# Reading a nanobody interface with a CheY-like protein

The starting design is a 123-residue nanobody that sits against helices and a strand of its target, a CheY-like chemotaxis protein from Sphaerisporangium.

Starting design: QVQLQESGGGLVQAGGSLRLSCTASGRTSSYPVMGWFRQAPGKDREFVAAIQSSGDIIDNAGSVKGRFTISRDNAKNTVYLQMNSLKPEDTAVYYCAATKIVPGTNPEEYSYWGQGTQVTVSS

Target: MIVDDNDHFLTVAGRVLDRGEVRVVGVSRGPDAMERFLELDPDVALVDVELGDGDGFELAERLCRAVRHRAPCVILISARDGRDVADLVEESSAVAFVAKADLSVETILAVVRATGCHSAV

In silico complex, binder last:
Amino acid sequence: MIVDDNDHFLTVAGRVLDRGEVRVVGVSRGPDAMERFLELDPDVALVDVELGDGDGFELAERLCRAVRHRAPCVILISARDGRDVADLVEESSAVAFVAKADLSVETILAVVRATGCHSAV
Amino acid sequence: QVQLQESGGGLVQAGGSLRLSCTASGRTSSYPVMGWFRQAPGKDREFVAAIQSSGDIIDNAGSVKGRFTISRDNAKNTVYLQMNSLKPEDTAVYYCAATKIVPGTNPEEYSYWGQGTQVTVSS
């Protein structure tokens, strides 16, 4: 599942990441993200830190708390590199931050394996 | 809370080799990126190499240009830096670090740091 307020990014990322071992089961602009997440029960949620009227860090916390039976797989994404947000990322319940320029099927799978997210708790 | 412990530093003659080790421990899962940085006297901390748990590697080809190799033993939660063909300009304190930020080439992105290990290369 991908959450971003940029429609062009959702379209492009939804196509590029929907291959190999990864399927994009849904997208959200932000306001319906919690409802979509609960409906779709995705293995991984990609959440933009900047969601227009919303805060991606706050949404990531809400999504992580909604998963009870396993370690949640929430990955923060941004058009910028992580230098400006490193402290917020470390304090977040998200398992990683990935700049959009480095986002790929390979990067997502590497993060899941490194962090052990999605594993039963 | 990840704790990082470095070892393997010391004094070596120019042209020599050293292998640095960094063992991660703590309550959390392994971080997706581990890296090596170095700081020479009077200079800023410099990126040396990073490795993801997948084995994917990024290095600073300009400064270490095929002389340094990063590797990882996931079973031991240990990252290694093999340093070959050492030069006096490689003299620095070498730091191990861990981050959630991919790919992790900037020191500002790293949340946990080891204490540093001194590497001294004599001519």

Numbering runs sequentially along each chain, without an antibody scheme. Every structure and binding outcome here is predicted, not measured.

The binder's CDR3 loop makes most of the contacts. Its Lys100 and Val102 hydrogen-bond, backbone to backbone, with target Phe97, while its Ile101 rests against target Gly82, Ala86, Val89 and Phe97. Binder Tyr31, Ser111 and Tyr112 hydrogen-bond to target Glu90, and CDR2 meets the target helix bearing Ala110 and Ala114.

Each binder mutant is made from, and compared with, the best design so far, called the parent sequence.

## 1. Positions 30, 100 and 103

Does the Ser30→His, Lys100→Trp, Pro103→Tyr mutant retain, exceed or fall short of the parent sequence's binding?

Prediction: It falls far short. In the parent, Lys100 hydrogen-bonds to the backbone of target Ser92 and Ala94, Pro103 touches target Asp102, and Ser30 only grazes the surface. The mutant cannot be placed reliably. Tryptophan may fit lysine's site poorly, but any of the mutations could contribute.

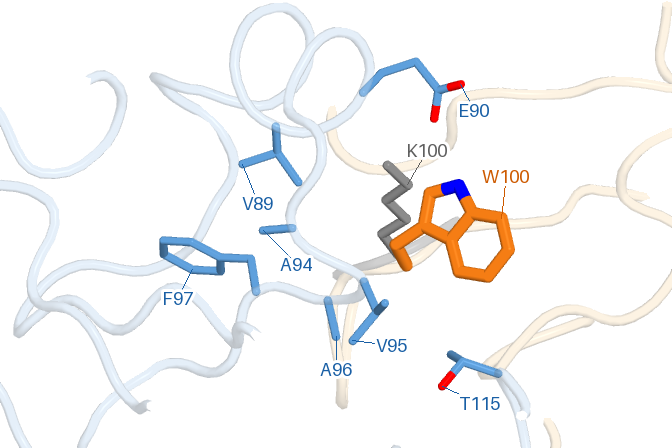
Lys100→Trp laid onto the parent's pose, with the old side chain gray, the new one orange, and target residues including Val89, Ala94 and Phe97 blue. Throughout, dashed lines are the polar contacts of just the one model drawn; the text follows the consensus of the predictions, so the two can differ.

## 2. Position 112

Is Tyr112→Asp a gain-of-affinity mutation?

Prediction: No, affinity is about unchanged, and the parent stays. The hydrogen bond and packing with target Glu90 give way to neighboring negative charges, and some contacts elsewhere lapse. That this costs so little suggests Tyr112 is dispensable.

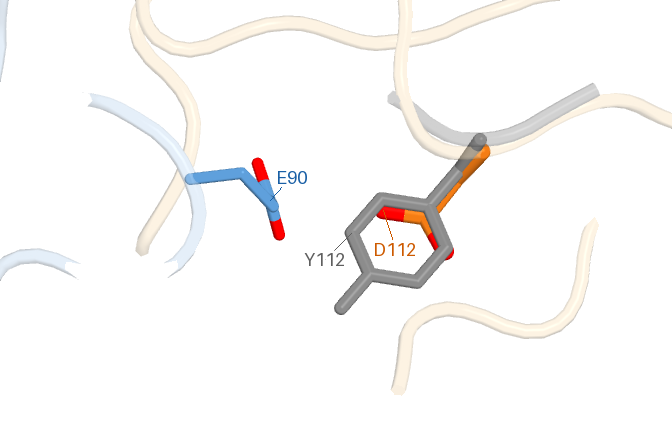
Tyr112→Asp beside target Glu90.

## 3. Positions 53, 108 and 111

Does the Ser53→Ile, Glu108→Ile, Ser111→Arg mutant retain less affinity than the parent sequence?

Prediction: Yes, it retains less. The original residues meet target Ala114, Arg83 and Glu90, respectively. Arginine could in principle pair with that glutamate, but no dependable binding arrangement emerges, leaving the cause unresolved.

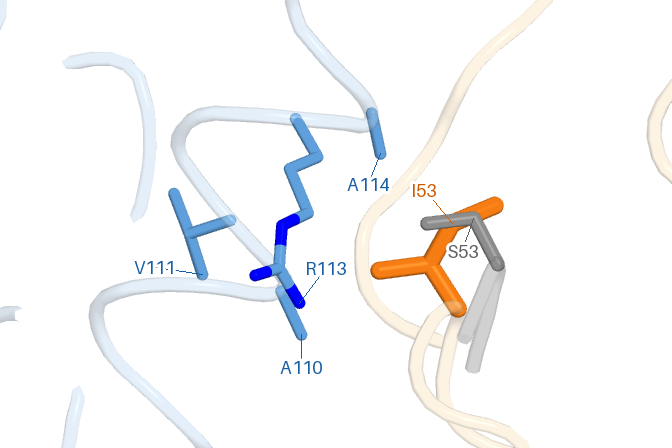
Ser53→Ile with target Ala110, Val111, Arg113 and Ala114.

## 4. Position 108

Does the Glu108→Lys mutant match, exceed or fall short of the parent's binding?

Prediction: It roughly matches it, and is not adopted. Glutamate lies against target Arg83, whereas lysine only brushes target Ala86. Tolerance of a charge reversal suggests that this contact contributes little.

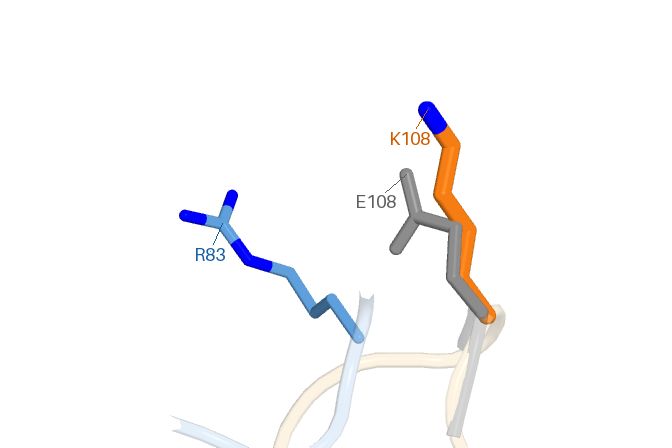
Glu108→Lys with target Arg83.

## 5. Positions 53 and 102

Do Ser53→Gly and Val102→Gln together bring a gain in affinity?

Prediction: No, they reduce it sharply. Ser53 ordinarily touches target Ala114, while Val102 pairs with the target strand and rests on its Val98. The mutant's placement is uncertain. Polar glutamine may suit that nonpolar site poorly, though glycine could also loosen CDR2.

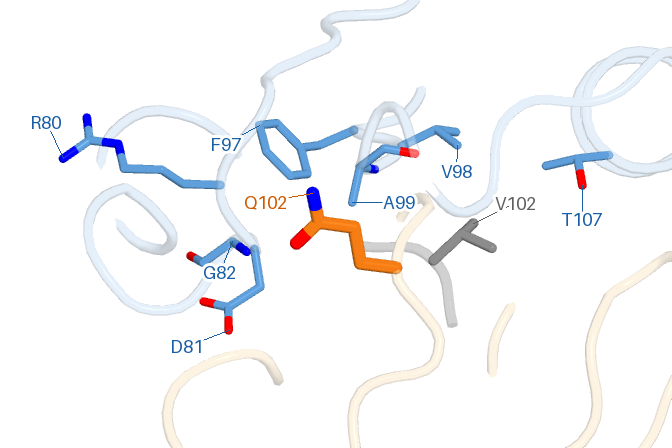
Val102→Gln laid onto the parent's pose, with target Phe97, Val98 and Ala99.

## 6. Positions 32, 100 and 108

Does the Pro32→Tyr, Lys100→Met, Glu108→Trp mutant hold less affinity than the parent sequence?

Prediction: Yes, far less. No convincing complex forms in the model. Methionine lacks the amino group that lysine offers the target backbone, a plausible cause. However, bulky rings also replace Pro32, which skims the surface, and Glu108, which touches target Arg83.

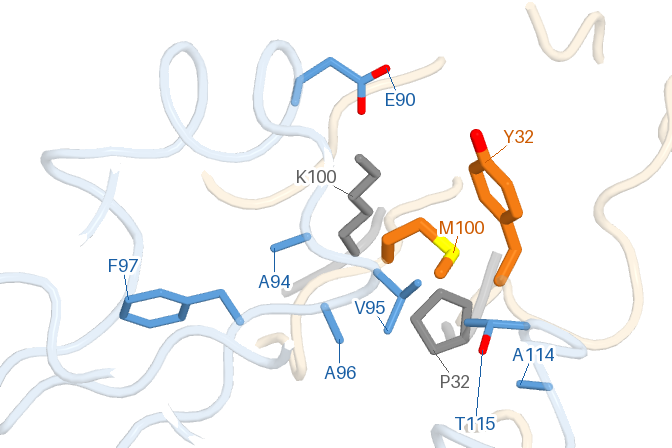
Lys100→Met and Pro32→Tyr laid onto the parent's pose, with target Ala94, Val95, Phe97 and Thr115.

## 7. Positions 53, 100 and 109

Does the Ser53→Glu, Lys100→Arg, Glu109→His mutant retain, exceed or fall short of the parent's binding?

Prediction: It falls far short. Replacing Glu109 removes a negative charge near target Asp81, and arginine preserves the charge of Lys100, yet the mutant finds no clear seat. Arginine's broad tip may not fit where lysine's does, although the other mutations cloud that inference.

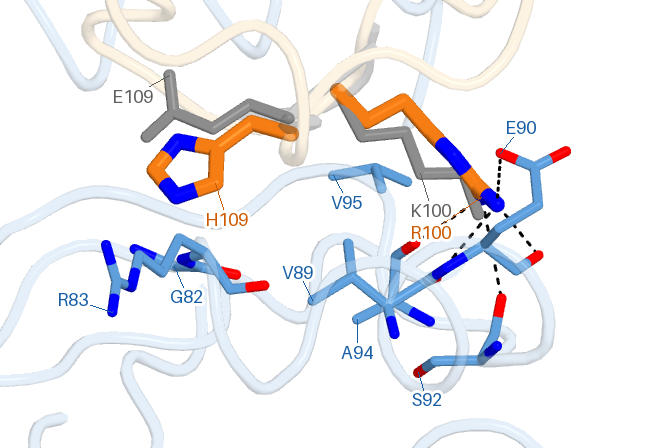
Lys100→Arg and Glu109→His with target Gly82, Arg83, Ser92 and Ala94.

## 8. Position 100

Is Lys100→Leu a gain-of-affinity mutation?

Prediction: No, it greatly reduces affinity. Lysine lays its carbon chain against target Val89 and Val95 and hydrogen-bonds to the backbone of target Ser92 and Ala94. With leucine, the binder has no reliable placement. This lone mutation suggests that the site needs lysine's reach and charged tip.

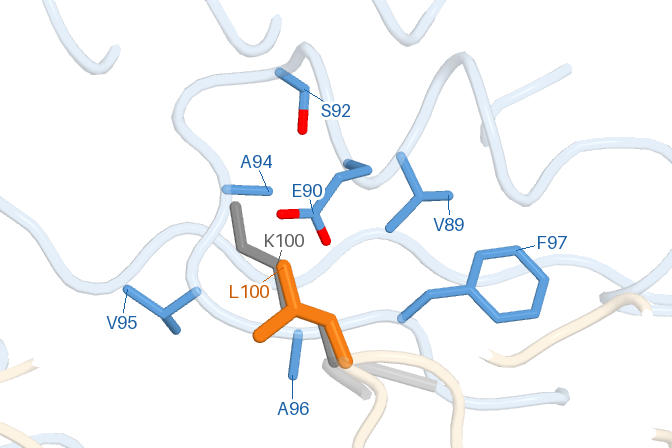
Lys100→Leu with target Val89, Ser92, Ala94 and Val95.

## 9. Position 52

Does the Gln52→Leu mutant retain less affinity than the parent sequence?

Prediction: No, it holds more. Glutamine hardly reaches target Ala110, whereas leucine settles against both Ala110 and Ala114. These small alanines offer a nonpolar patch that probably suits leucine better. Binder Pro32 also gains contact with target Thr115, and binder Ser54 shifts onto target Arg113 and Ala114. Leu52 joins the parent sequence.

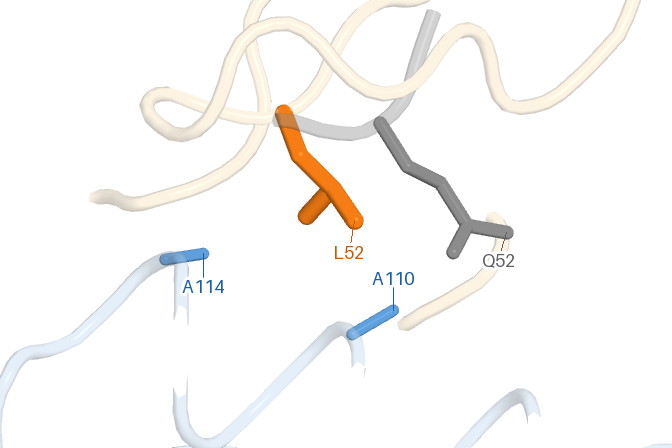
Gln52→Leu with target Ala110 and Ala114.

## 10. Positions 31, 101 and 106

Does the Tyr31→Lys, Ile101→Trp, Asn106→Glu mutant retain, exceed or fall short of the parent's binding?

Prediction: It falls far short. Lys31 forms a salt bridge with target Glu90 in place of tyrosine's hydrogen bond and packing. Trp101 keeps target Phe97 and reaches Val85, but gives up Gly82, Ala86 and Val89, while binder position 106 loses target Arg83. Tryptophan may be too bulky for isoleucine's niche, though its effect is not isolated.

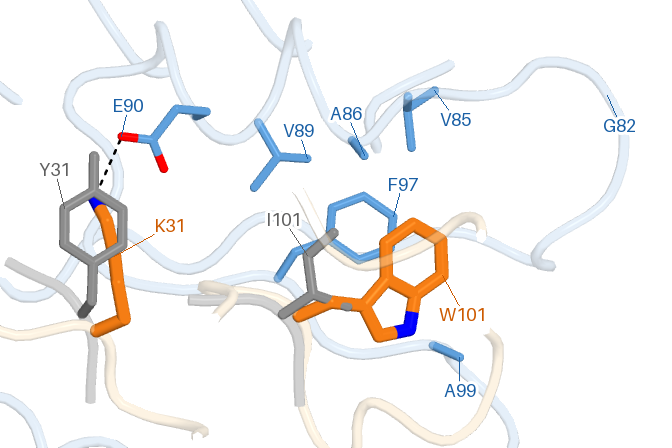
Ile101→Trp and Tyr31→Lys with target Val85, Ala86, Glu90 and Phe97.

## 11. Position 100

Does Lys100→Ile bring a gain in affinity?

Prediction: No, it reduces affinity. Isoleucine keeps the backbone pairing with target Phe97 and touches Val89 and Ala96, but loses lysine's hydrogen bonds to the target backbone at Val89, Ser92 and Ala94. Binder Tyr31 also leaves target Glu90. New contacts elsewhere apparently cannot make up for this.

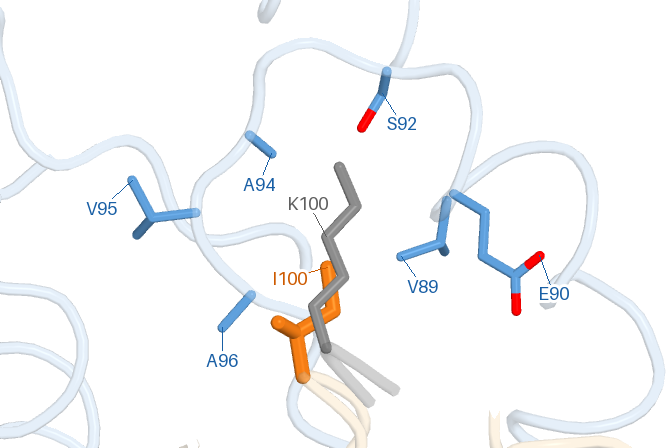
Lys100→Ile with target Val89, Ser92, Ala94 and Ala96.

## 12. Position 101

Does the Ile101→Leu mutant retain less affinity than the parent sequence?

Prediction: Yes, it retains less. Both side chains touch target Gly82, Ala86, Val89 and Phe97, so the contacts do not explain the loss. Isoleucine branches closer to the backbone, which may give a snugger fit or a steadier loop.

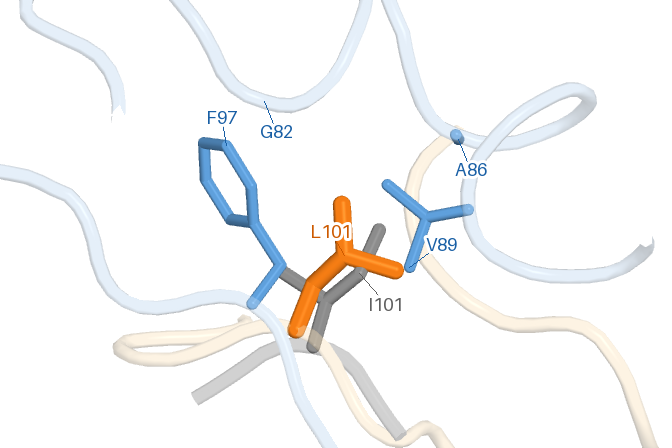
Ile101→Leu with target Gly82, Ala86, Val89 and Phe97.

## 13. Positions 102 and 103

Does the Val102→Ile, Pro103→Phe mutant retain, exceed or fall short of the parent's binding?

Prediction: It exceeds it. Ile102 preserves the backbone bond to target Phe97 and adds packing against target Ala96, Val98 and Val111. Phe103 touches target Asp102 as proline does, and binder Ile57 gains target Ala110. Fuller coverage of the nonpolar patch is a plausible reason, but neither mutation is tested alone. Both are carried forward.

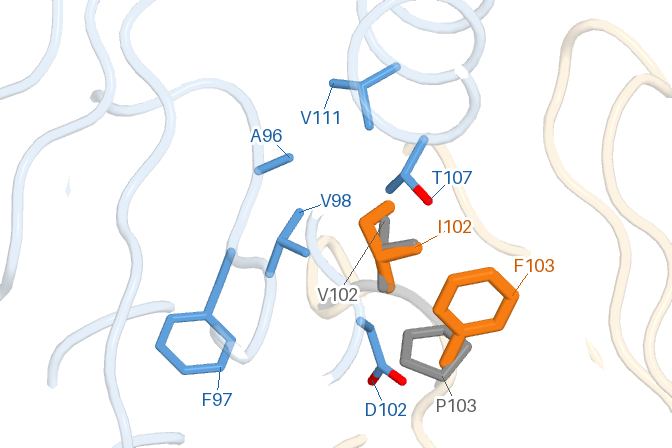
Val102→Ile and Pro103→Phe with target Ala96, Val98, Asp102 and Val111.

## 14. Positions 100, 106 and 109

Do Lys100→Phe, Asn106→Trp and Glu109→Val make a gain-of-affinity combination?

Prediction: No, affinity drops steeply. In the parent, Asn106 and Glu109 both lean on target Arg83, but the mutant's position is too uncertain to assign contacts. Phenylalanine cannot supply lysine's side-chain hydrogen bonds, which may account for some of the loss.

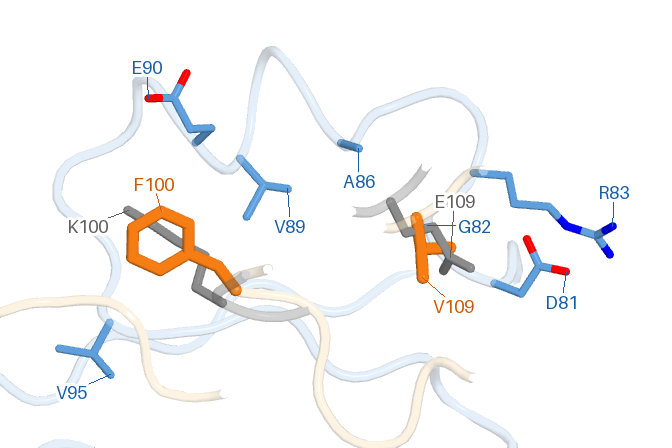
Lys100→Phe and Glu109→Val with target Gly82, Arg83, Val89 and Val95.

## 15. Positions 31 and 102

Does the Tyr31→Arg, Ile102→Gln mutant hold less affinity than the parent sequence?

Prediction: Yes, far less. Arg31 trades tyrosine's contacts with target Glu90 for a salt bridge. Gln102 keeps the strand pairing but loses target Ala96, and binder Leu52 lifts off its alanine patch. Placing a polar amide against target Val98 and Val111 may be costly, although either mutation could be responsible.

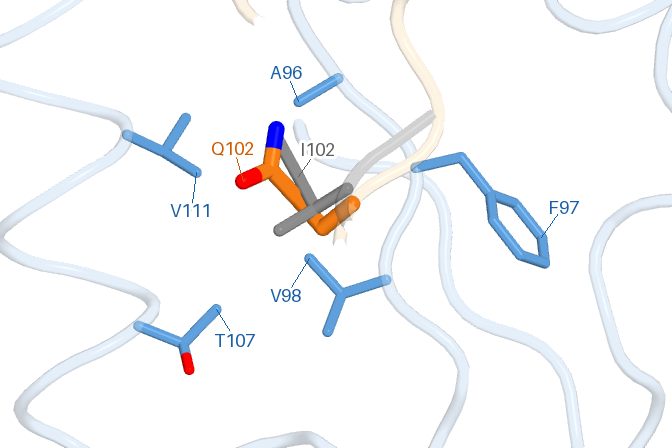
Ile102→Gln with target Ala96, Phe97, Val98 and Val111.

## 16. Positions 54 and 101

Does the Ser54→Leu, Ile101→Ser mutant match, exceed or fall short of the parent's binding?

Prediction: It falls far short. Leu54 keeps target Arg113 but loses Ala114. Ser101 gives up isoleucine's packing and only grazes target Phe97. Leaving that nonpolar niche unfilled seems the likelier cause, though the two effects are not separated.

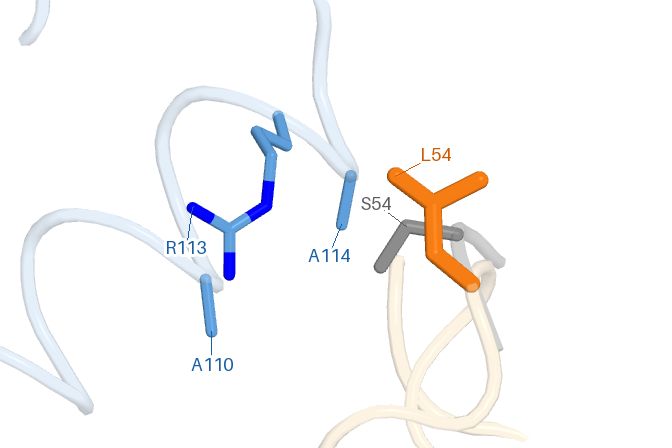
Ser54→Leu with target Ala110, Arg113 and Ala114.

## 17. Positions 54, 56 and 103

Do Ser54→Tyr, Asp56→Gly and Phe103→His together bring a gain in affinity?

Prediction: Yes, affinity improves. Tyr54 keeps serine's partners, target Arg113 and Ala114, and its ring may cover them more fully. His103 stays against target Asp102, where a polar ring could be welcome. Gly56 gives up a salt bridge to target Arg113, while binder Lys100 regains a hydrogen bond to the backbone of target Val89. The gain belongs to the set, and all three are carried forward.

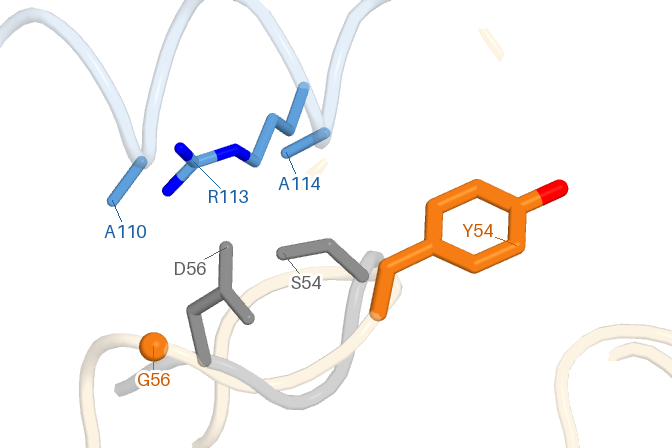
Ser54→Tyr and Asp56→Gly with target Ala110, Arg113 and Ala114.

## 18. Positions 52, 56 and 109

Does the Leu52→Tyr, Gly56→Arg, Glu109→Leu mutant retain less affinity than the parent sequence?

Prediction: Yes, far less. Neither Tyr52 nor Arg56 holds a lasting contact, and binder Ile57 loses target Ala110. Leu109 still touches target Gly82 and Arg83, without a negative charge near Asp81. Disturbed CDR2 packing probably outweighs both that relief and a new salt bridge from binder Arg27 to target Glu90.

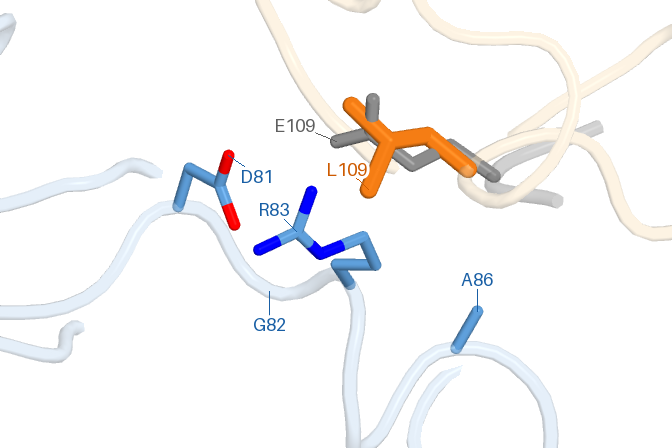
Glu109→Leu with target Asp81, Gly82, Arg83 and Ala86.

## What this target wants from a binder

The best design is mutant 17, which is predicted to bind far better than the start. It differs from the start by Gln52→Leu, Ser54→Tyr, Asp56→Gly, Val102→Ile and Pro103→His.

Final design: QVQLQESGGGLVQAGGSLRLSCTASGRTSSYPVMGWFRQAPGKDREFVAAILSYGGIIDNAGSVKGRFTISRDNAKNTVYLQMNSLKPEDTAVYYCAATKIIHGTNPEEYSYWGQGTQVTVSS

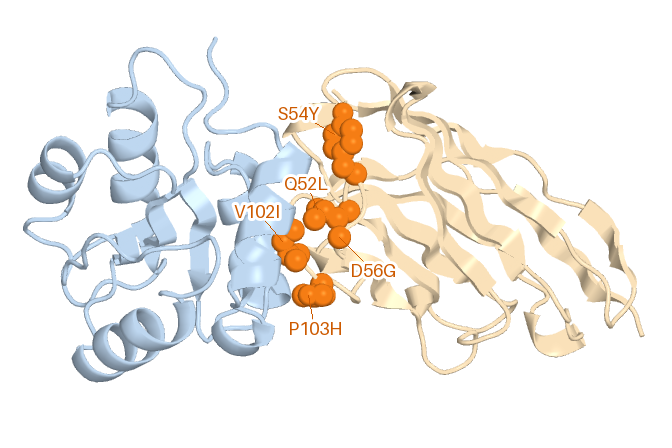
The whole final complex, with the target pale blue, the binder pale orange, and side chains that differ from the start as orange spheres.

The predictions favor a CDR3 that pairs its backbone with target Phe97 and carries closely fitted side chains. Position 100 calls for lysine, reaching the target backbone at Val89, Ser92 and Ala94. Position 101 prefers isoleucine, even over leucine, against target Ala86, Val89 and Phe97. Isoleucine also appears to suit position 102, over target Ala96, Val98 and Val111.

In CDR2, they favor Leu52 on target Ala110 and Ala114. Binder Tyr54, Gly56 and the CDR3 residue His103 are supported only as a group. Tyr31 seems worth keeping against target Glu90, although it is never mutated alone, while positions 108 and 112 each tolerate the one single mutation tried.

The predictions argue against replacing Lys100 or reshaping Ile101 and, less directly, against glutamine at binder position 102 or a large ring at 52. They also caution against trading packing for charge pairing: the mutants that gain a salt bridge to target Glu90 lose packing elsewhere, and all are predicted to bind far more weakly.